The surface to be covered is a mostly helical groove, lined by Ile5, Leu9, Cys53, Val88, Ser92, Ile93 and Phe130 and bounded at one end by His116, Tyr117 and Ile124. It belongs to a tetratricopeptide repeat (TPR)-like superfamily protein from Pentapetalae. TPR proteins commonly use helical surfaces like this to hold partner proteins.

Target sequence: MSCIITHRLEDSSQLSTNILSDALRSLDLLRSVLHPYNKKVAEVEDYLAQTFCSIGELQHARNHCQASIKILEKLYGHDHIVIGNELVKLASIQLSLGEPTFEESRNRINLIFSHHYGSHVDIIFPHLQFLKRGL

The binder is a 70-residue minibinder with two helices. Helix 1 supplies most of the contacts, including Trp14, Phe17 and Phe18, while helix 2 adds a few more along its length.

Starting design: EYSPFEDLKRVFYWLIFFLKSILKNRLRAAIDSGEDEEEIEEIAEELEEEFEEFAKEQYEIMDIAEKIFQ

Folding the sequences together gives this model.
């Protein structure tokens, strides 16, 4: 695990750009043949969000993360634990961008996690230190 | 079999991945701005230590959570 950061820089942003271009093409194809609220579309949006994070394009990552969550909200409802888990991703990106919408996302995470995990939320939430700093 | 712990593990893996991405991009920015090689090595060591400490903390929390949800 040591030197992972240094080694990953040598993997080239050009390779990430090619992977990104293929994923964007895949999203366009899926949207042309699937219902817009299909879980597969949300999965590719999430993959794109992660890929954009890895190359430092956080505004694009935020947009794809939001698109994935919008689909999942239709599938599971606004308060399901799946939504809370995906909101952690969105809040992380929003915090790094310095966006005020981070506060809303963090508050939603707290409500969903408190409902789902009950008293165990104290173990989970204090260890999400950078999300807590926005308090 | 469905486990609340498996869903929770995804959160910890995301946090580890995200911090790695942020630190890697911070290091890339330092390289691109033309920082001295000696300064870049010092920055990389500090970032690697920060990442390793954070990752260790998340794995320790996951071990605790696993015992709670067993």
């Amino acid at each position: 695990m040591s030197c992972i950061i240094t080694h990953r820089l040598e993997d080239s942003s050009q390779l990430s750009t090619n992977i990104l271009s293929d994923a964007l093409r895949s999203l366009d194809l899926l949207r042309s043949v699937l219902h817009p609220y299909n879980k597969k579309v949300a999965e590719v949006e999430d993959y794109l969000a992660q890929t954009f994070c890895s190359i430092g394009e956080l505004q694009h990552a935020r947009n794809h993360c939001q698109a994935s969550i919008k689909i999942l909200e239709k599938l599971y409802g606004h308060d399901h634990i799946v939504i809370g888990n995906e909101l952690v991703k969105l809040a992380s990106i929003q915090l790094s961008l310095g966006e005020p919408t981070f506060e809303e996302s963090r508050n939603r995470i707290n409500l969903i996690f408190s409902h789902h995990y009950g008293s165990h939320v104290d173990i989970i939430f204090p260890h999400l230190q950078f999300l807590k700093r926005g308090l | 079999e469905y486990s609340p712990f498996e869903d929770l593990k995804r959160v910890f893996y995301w946090l580890i991945f995200f911090l790695k991405s942020i630190l890697k991009n911070r290091l890339r920015a330092a390289i691109d701005s033309g920082e001295d090689e000696e300064e870049i090595e010092e920055i990389a060591e500090e970032l690697e230590e920060e990442f390793e400490e954070f990752a260790k903390e998340q794995y320790e929390i996951m071990d605790i959570a696993e015992k709670i949800f067993q």

All structures and binding effects described here are computer predictions, not measurements. Each design is compared with the reference, the best design so far, which at first is the starting design.

## P4K

Pro4 sits at the start of helix 1, where it only grazes the target's Tyr117. What might a long, charged side chain do here instead?

The design with this swap outperforms the reference in silico and becomes the new reference. Lys4 now hydrogen-bonds through its side chain to the backbone of the target's His116, and packs against His116 and Tyr117. Nearby, the binder's Asp7 gains contact with Ile81 and a hydrogen bond to His116. Lysine's reach and polarity probably suit this edge better than proline's short ring.

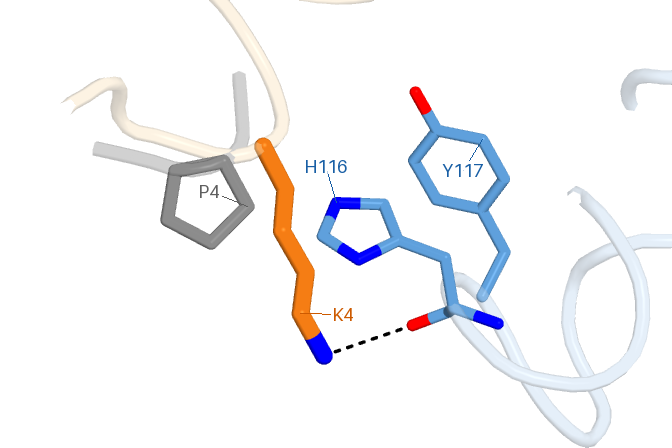
Close-up of P4K, with the old side chain in gray, the new one in orange and the target's His116 and Tyr117 in blue. These views use one predicted model apiece and draw its polar contacts as dashes; only those that persist from model to model count as bonds in the text.

## F18Y

Phe18, in the middle of helix 1, is buried against the target's Cys53, Ser92, Ile93 and Ser96. Can the ring carry a hydroxyl group in this pocket?

Predicted binding is unchanged, so the reference stays. Tyr18 keeps the packing on Cys53, Ser92 and Ile93, and its side chain hydrogen-bonds to Ser96 and to the backbone of Ser92. The new polar contacts may simply offset the cost of burying a hydroxyl.

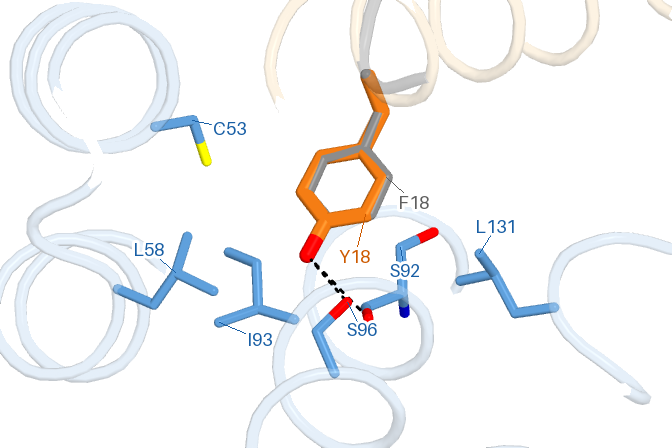
Close-up of F18Y, with the target's Cys53, Leu58, Ser92, Ile93, Ser96 and Leu131 drawn.

## L15Y

One residue along from Trp14, Leu15 packs on the target's Leu128 and Phe130. Would a larger aromatic side chain grip this greasy patch more firmly?

This design ranks level with the reference, which is kept. Tyr15 trades the old partners for Val88, His127 and Leu131. The likely reading is that one set of largely nonpolar contacts replaces another of similar worth.

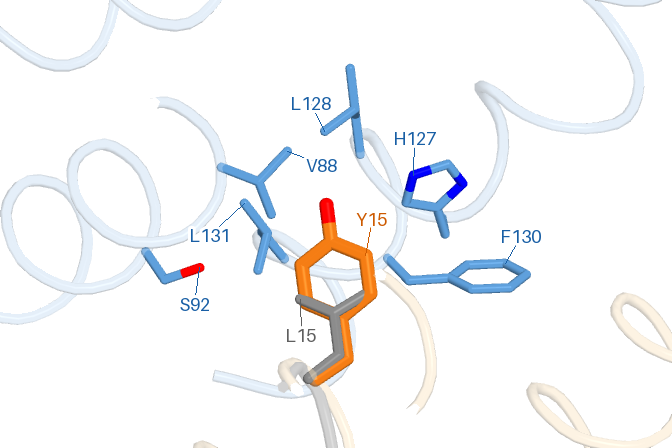
Close-up of L15Y, with the target's Val88, Ser92, His127, Leu128, Phe130 and Leu131 drawn.

## A44P

Ala44 lies within helix 2 and has no steady contact with the target. Does that make it free to become proline?

The swap underperforms in silico, and the reference stands. Pro44 does not touch the target either, and elsewhere the binder even gains packing, from Leu19 on Leu135 and from Phe54 on Phe130. The fault is therefore more likely in the binder itself: proline fits poorly inside a helix because it lacks the backbone hydrogen that helices use for bonding.

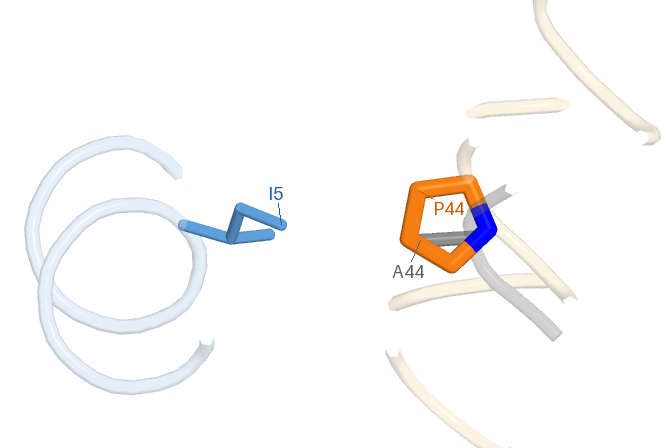
Close-up of A44P, with the target's Ile5 drawn.

## L8A

Leu8, in the first turns of helix 1, packs on the target's Tyr117 and Ile124. What is lost, or gained, by trimming it to a single methyl group?

A predicted gain follows, and this design becomes the new reference, carrying both P4K and L8A. Ala8 still packs on Tyr117, and its backbone now hydrogen-bonds to that residue. Contact with Ile124 passes to the binder's Ala65 on helix 2, while Asp7 gains a backbone hydrogen bond to Asn85. The smaller side chain may let the helix settle closer to the target.

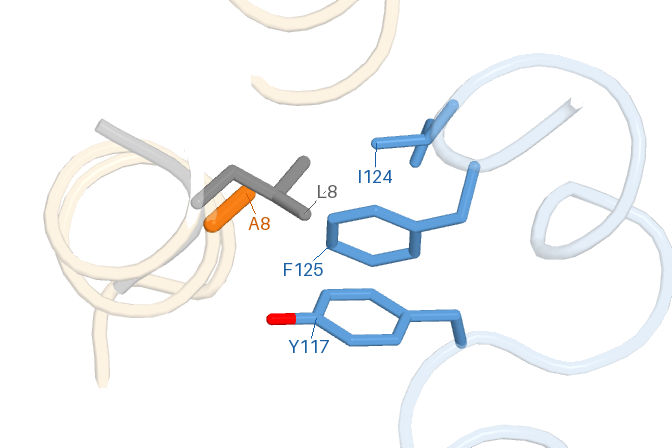
Close-up of L8A, with the target's Tyr117, Ile124 and Phe125 drawn.

## F18V

In the new reference, Phe18 packs on the target's Cys53, Ser92, Ile93 and Leu135. Is a smaller, still greasy side chain enough for the same pocket?

It is predicted to bind far more weakly, so the reference is retained. Val18 reaches only Ser92. Trp14 gives up its packing on Ser92 and shifts to Cys53, and Phe17 picks up Ser54. Valine is probably too small to fill the space that the phenyl ring occupied.

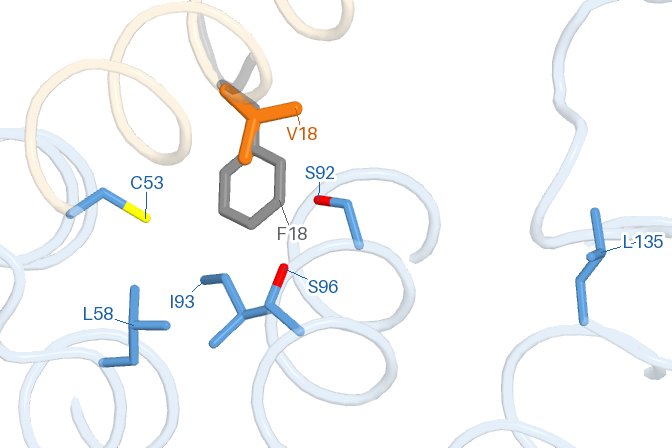
Close-up of F18V, with the target's Cys53, Leu58, Ser92, Ile93, Ser96 and Leu135 drawn.

## L47Y

Leu47, on helix 2, makes only a glancing contact with the target's Ile5. Could a bigger ring turn that into a real one?

Predicted binding holds steady, and the reference does not change. Tyr47 has no lasting contact with the target, and Lys24 and Leu27 lose their packing on Ile5 and Thr6. These appear to be minor contributions, since losing them makes no visible difference.

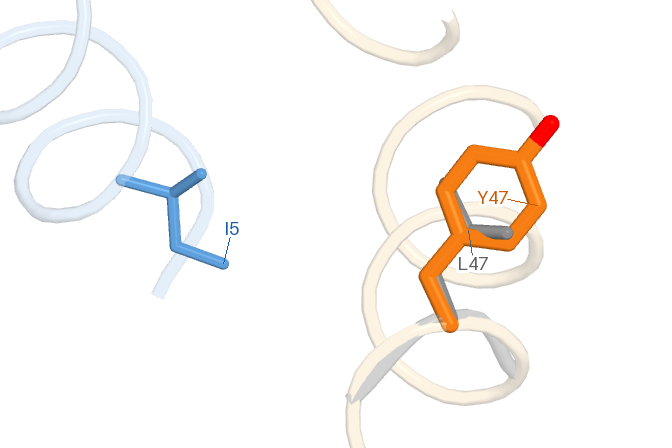
Close-up of L47Y, with the target's Ile5 drawn.

## L15Q

Leu15 now packs on the target's Phe130. What if this greasy side chain becomes polar but stays similar in length?

The design ranks about equal to the reference, which remains in place. Gln15 packs on Leu128 instead. Elsewhere Ala8 gains Phe125 and Glu48 gains contacts with Ile4, while Lys4 loses its packing on Tyr117. With leucine, tyrosine and glutamine all scoring alike, position 15 seems to be only lightly constrained.

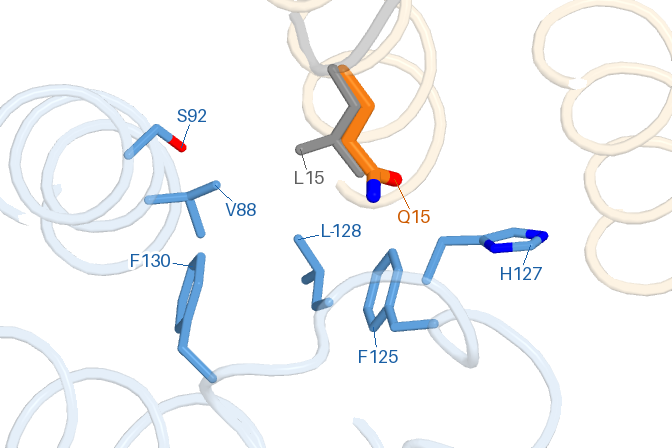
Close-up of L15Q, with the target's Val88, Ser92, Phe125, His127, Leu128 and Phe130 drawn.

## F18Q

Phe18 fills its pocket against the target's Cys53, Ser92, Ile93 and Leu135. Can a polar, flexible side chain take over?

Here comes a large predicted loss, and the reference holds. Gln18 makes only fleeting contact with Ser92, Ile93 and Ser96. Trp14 leaves Ser92 for Cys53, and packing by Asn25 on Gly56 and by Leu27 on Thr6 disappears. Glutamine has neither the aromatic ring nor the greasy surface that this pocket seems to reward.

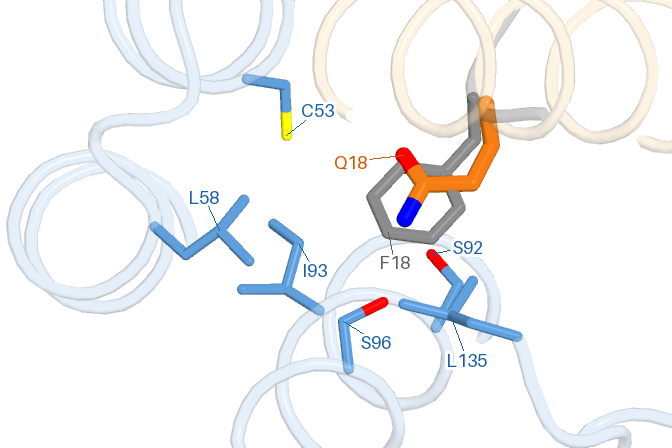
Close-up of F18Q, with the target's Cys53, Leu58, Ser92, Ile93, Ser96 and Leu135 drawn.

## R26F

Arg26, late in helix 1, has no steady contact with the target. Is an aromatic residue harmless there?

It ranks far worse than the reference, which is not replaced. Phe26 gains no contact, yet the whole binder shifts on the target: Lys4 loses His116, and Asp7 drops Ile81 while picking up side-chain hydrogen bonds to Asn85 and Tyr117. The contacts show the shift but not its cause. One possibility is that trading a charged side chain for a greasy one disturbs the binder itself.

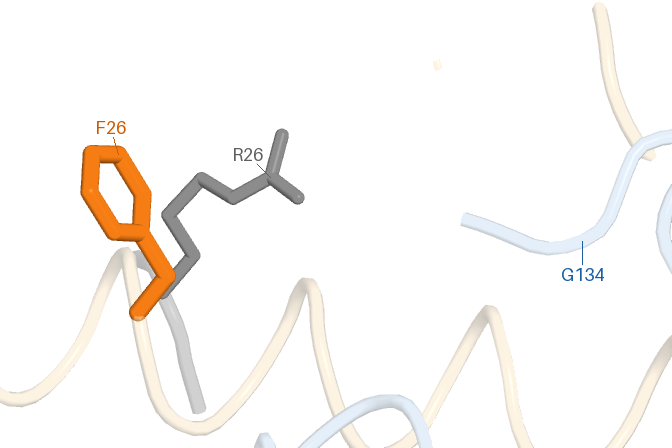
Close-up of R26F, with the target's Gly134 drawn.

## Y2D

Tyr2, in the loop before helix 1, packs on the target's His116. How much does that contact matter?

Swapping it for aspartate leaves predicted binding unchanged, and the reference carries on. Asp2 has no steady contact with the target, so the tyrosine's packing at this end of the binder is probably worth little.

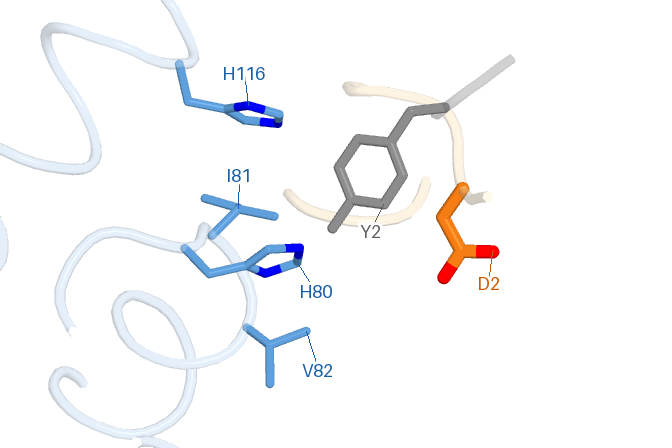
Close-up of Y2D, with the target's His80, Ile81, Val82 and His116 drawn.

## D7H

Asp7 packs on the target's Ile81, hydrogen-bonds to His116 through its side chain and to Asn85 through its backbone. Which of these survive a change to histidine?

No real difference is predicted, so the reference stays put. His7 keeps the Ile81 packing and the backbone bond to Asn85 but loses the bond to His116. Lys4 stops packing on His116 and makes a backbone hydrogen bond to Tyr117, while Val11 gains Asn85. The side-chain bond to His116 looks dispensable.

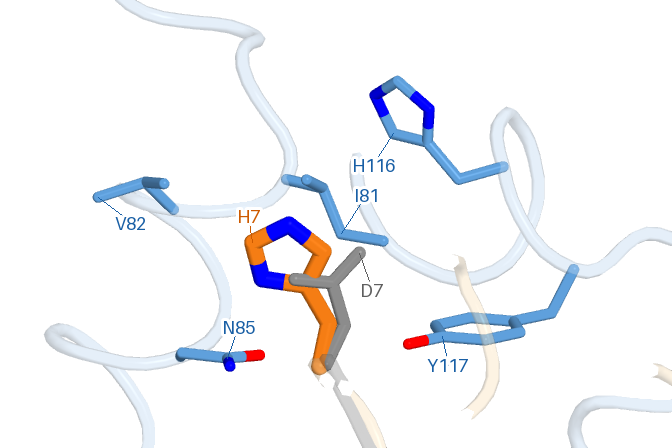
Close-up of D7H, with the target's Ile81, Val82, Asn85, His116 and Tyr117 drawn.

## F12L

Phe12 on helix 1 packs on the target's Ile124 and Phe125. Does this spot need a ring, as well as a greasy surface?

Leucine performs on a par with phenylalanine in silico, and the reference is kept. Leu12 holds on to Phe125 but not Ile124, and Asp7's backbone bond to Asn85 also goes. A nonpolar side chain of moderate size seems to suffice.

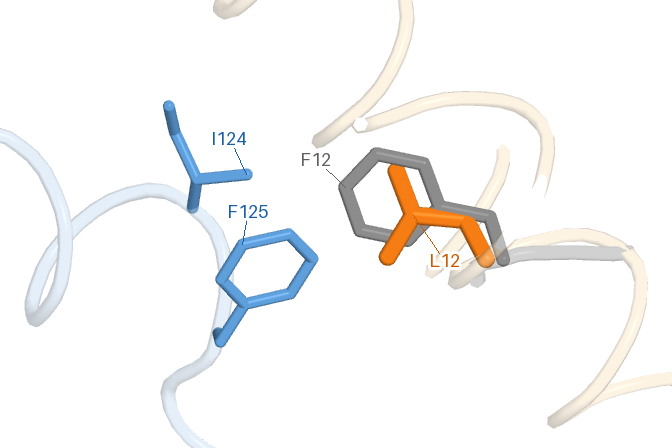
Close-up of F12L, with the target's Ile124 and Phe125 drawn.

## K20E

Lys20 sits near the target's Arg8, positive beside positive. Should reversing its charge help?

The predicted result is flat, and the reference is unchanged. Glu20 does form a salt bridge with Arg8 and packs on it. The bridge may add little because the solvent already screens such charges and holding them together has its own cost.

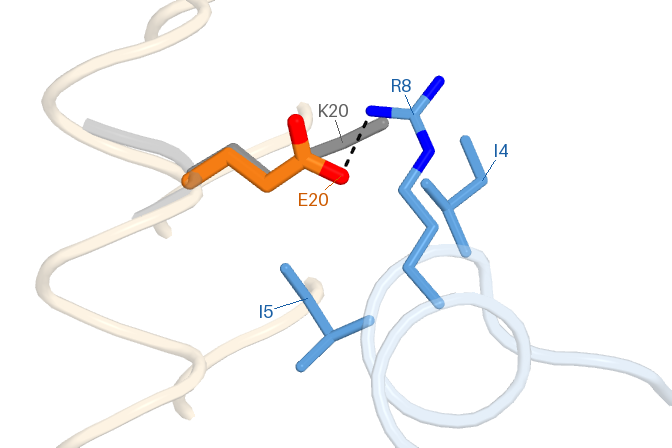
Close-up of K20E, with the target's Ile4, Ile5 and Arg8 drawn.

## K24E

Lys24, one turn further along, packs on the target's Ile5, Arg8 and Leu9, again with like charge near Arg8. Does the same reversal work here?

This swap ranks neither better nor worse, leaving the reference as it was. Glu24 makes no steady contact at all, and Glu48 loses its packing on Cys3. Relief from the like charge may balance the lost packing.

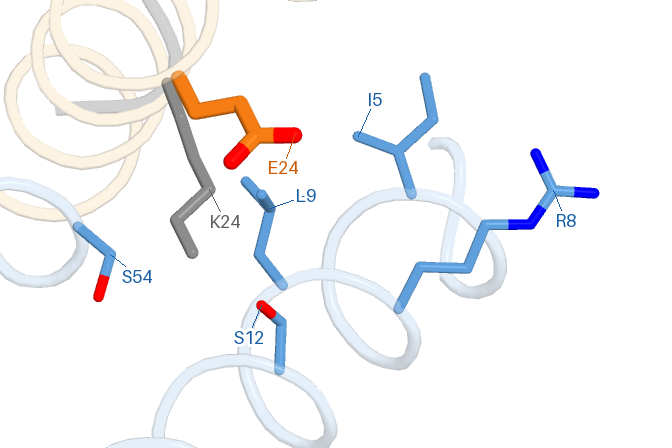
Close-up of K24E, with the target's Ile5, Arg8, Leu9, Ser12 and Ser54 drawn.

## K4Y

Lys4 bonds to the backbone of the target's His116 and packs on His116 and Tyr117. Could tyrosine do the same work with a ring?

The design is predicted to bind much more weakly, and the reference survives. Tyr4 retains the bond to the backbone of His116 and packs on Tyr117 and His120. Asp7, however, loses Ile81, His116 and its backbone bond to Asn85, turning its side chain to Asn85 and Tyr117. The bulky ring may crowd this edge.

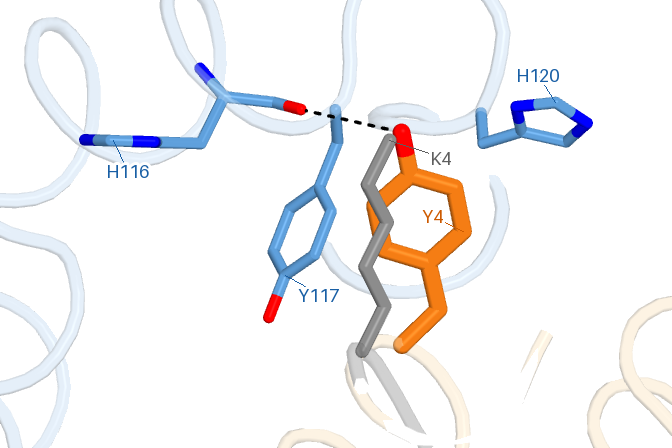
Close-up of K4Y, with the target's His116, Tyr117 and His120 drawn.

## K4P

With Ala8 now in place, does position 4 still need lysine, or would the original proline serve?

Predicted binding is reduced, and the reference keeps Lys4. Pro4 packs on Tyr117 alone, with no bond to His116. Asp7 again loses Ile81 and its earlier hydrogen bonds, though it gains one to Asn85, and Ser3 and Tyr2 find new contacts. Proline has no side-chain group to replace lysine's polar contact.

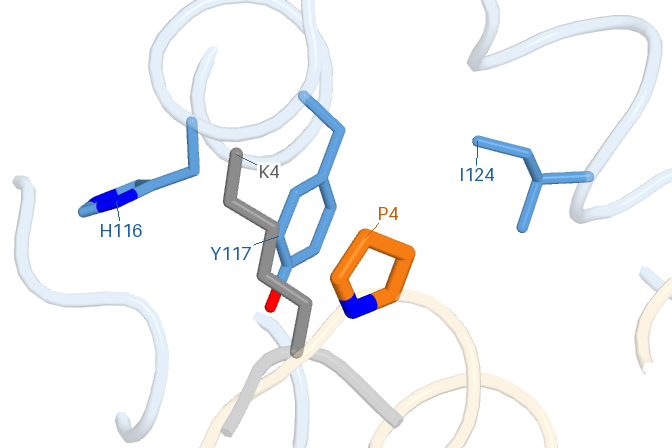
Close-up of K4P, with the target's His116, Tyr117 and Ile124 drawn.

## What this target wants

The best design overall is the reference that carries P4K and L8A, and it ranks far better than the starting design.

Final design: EYSKFEDAKRVFYWLIFFLKSILKNRLRAAIDSGEDEEEIEEIAEELEEEFEEFAKEQYEIMDIAEKIFQ

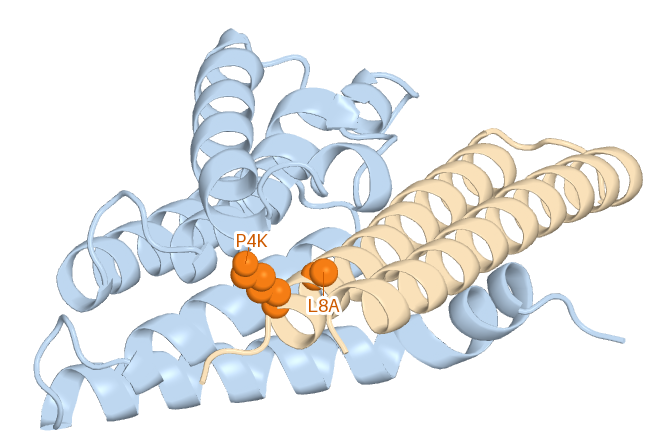
The whole final complex, with the target in pale blue, the binder in pale orange and the side chains that differ from the start as orange spheres.

The predictions favor a binder whose helix 1 lies along the groove with a full-sized aromatic residue at position 18, set against the target's Cys53, Ser92 and Ile93. Phenylalanine and tyrosine serve equally there; valine and glutamine do not. Position 4 favors lysine, which reaches the backbone of the target's His116, over proline or tyrosine. Position 8 favors small alanine over leucine beside Tyr117.

Other contacts look forgiving. Positions 2, 7, 12, 15, 20 and 24 each accept the swaps tried, including charge reversals near the target's Arg8, so a new salt bridge is no guarantee of a gain. Trp14 and Phe17 make broad contacts but were never varied, so their importance remains open.

Residues away from the target also deserve care. The predictions disfavor proline at position 44 within helix 2, and phenylalanine at position 26, although the reason for the latter is uncertain.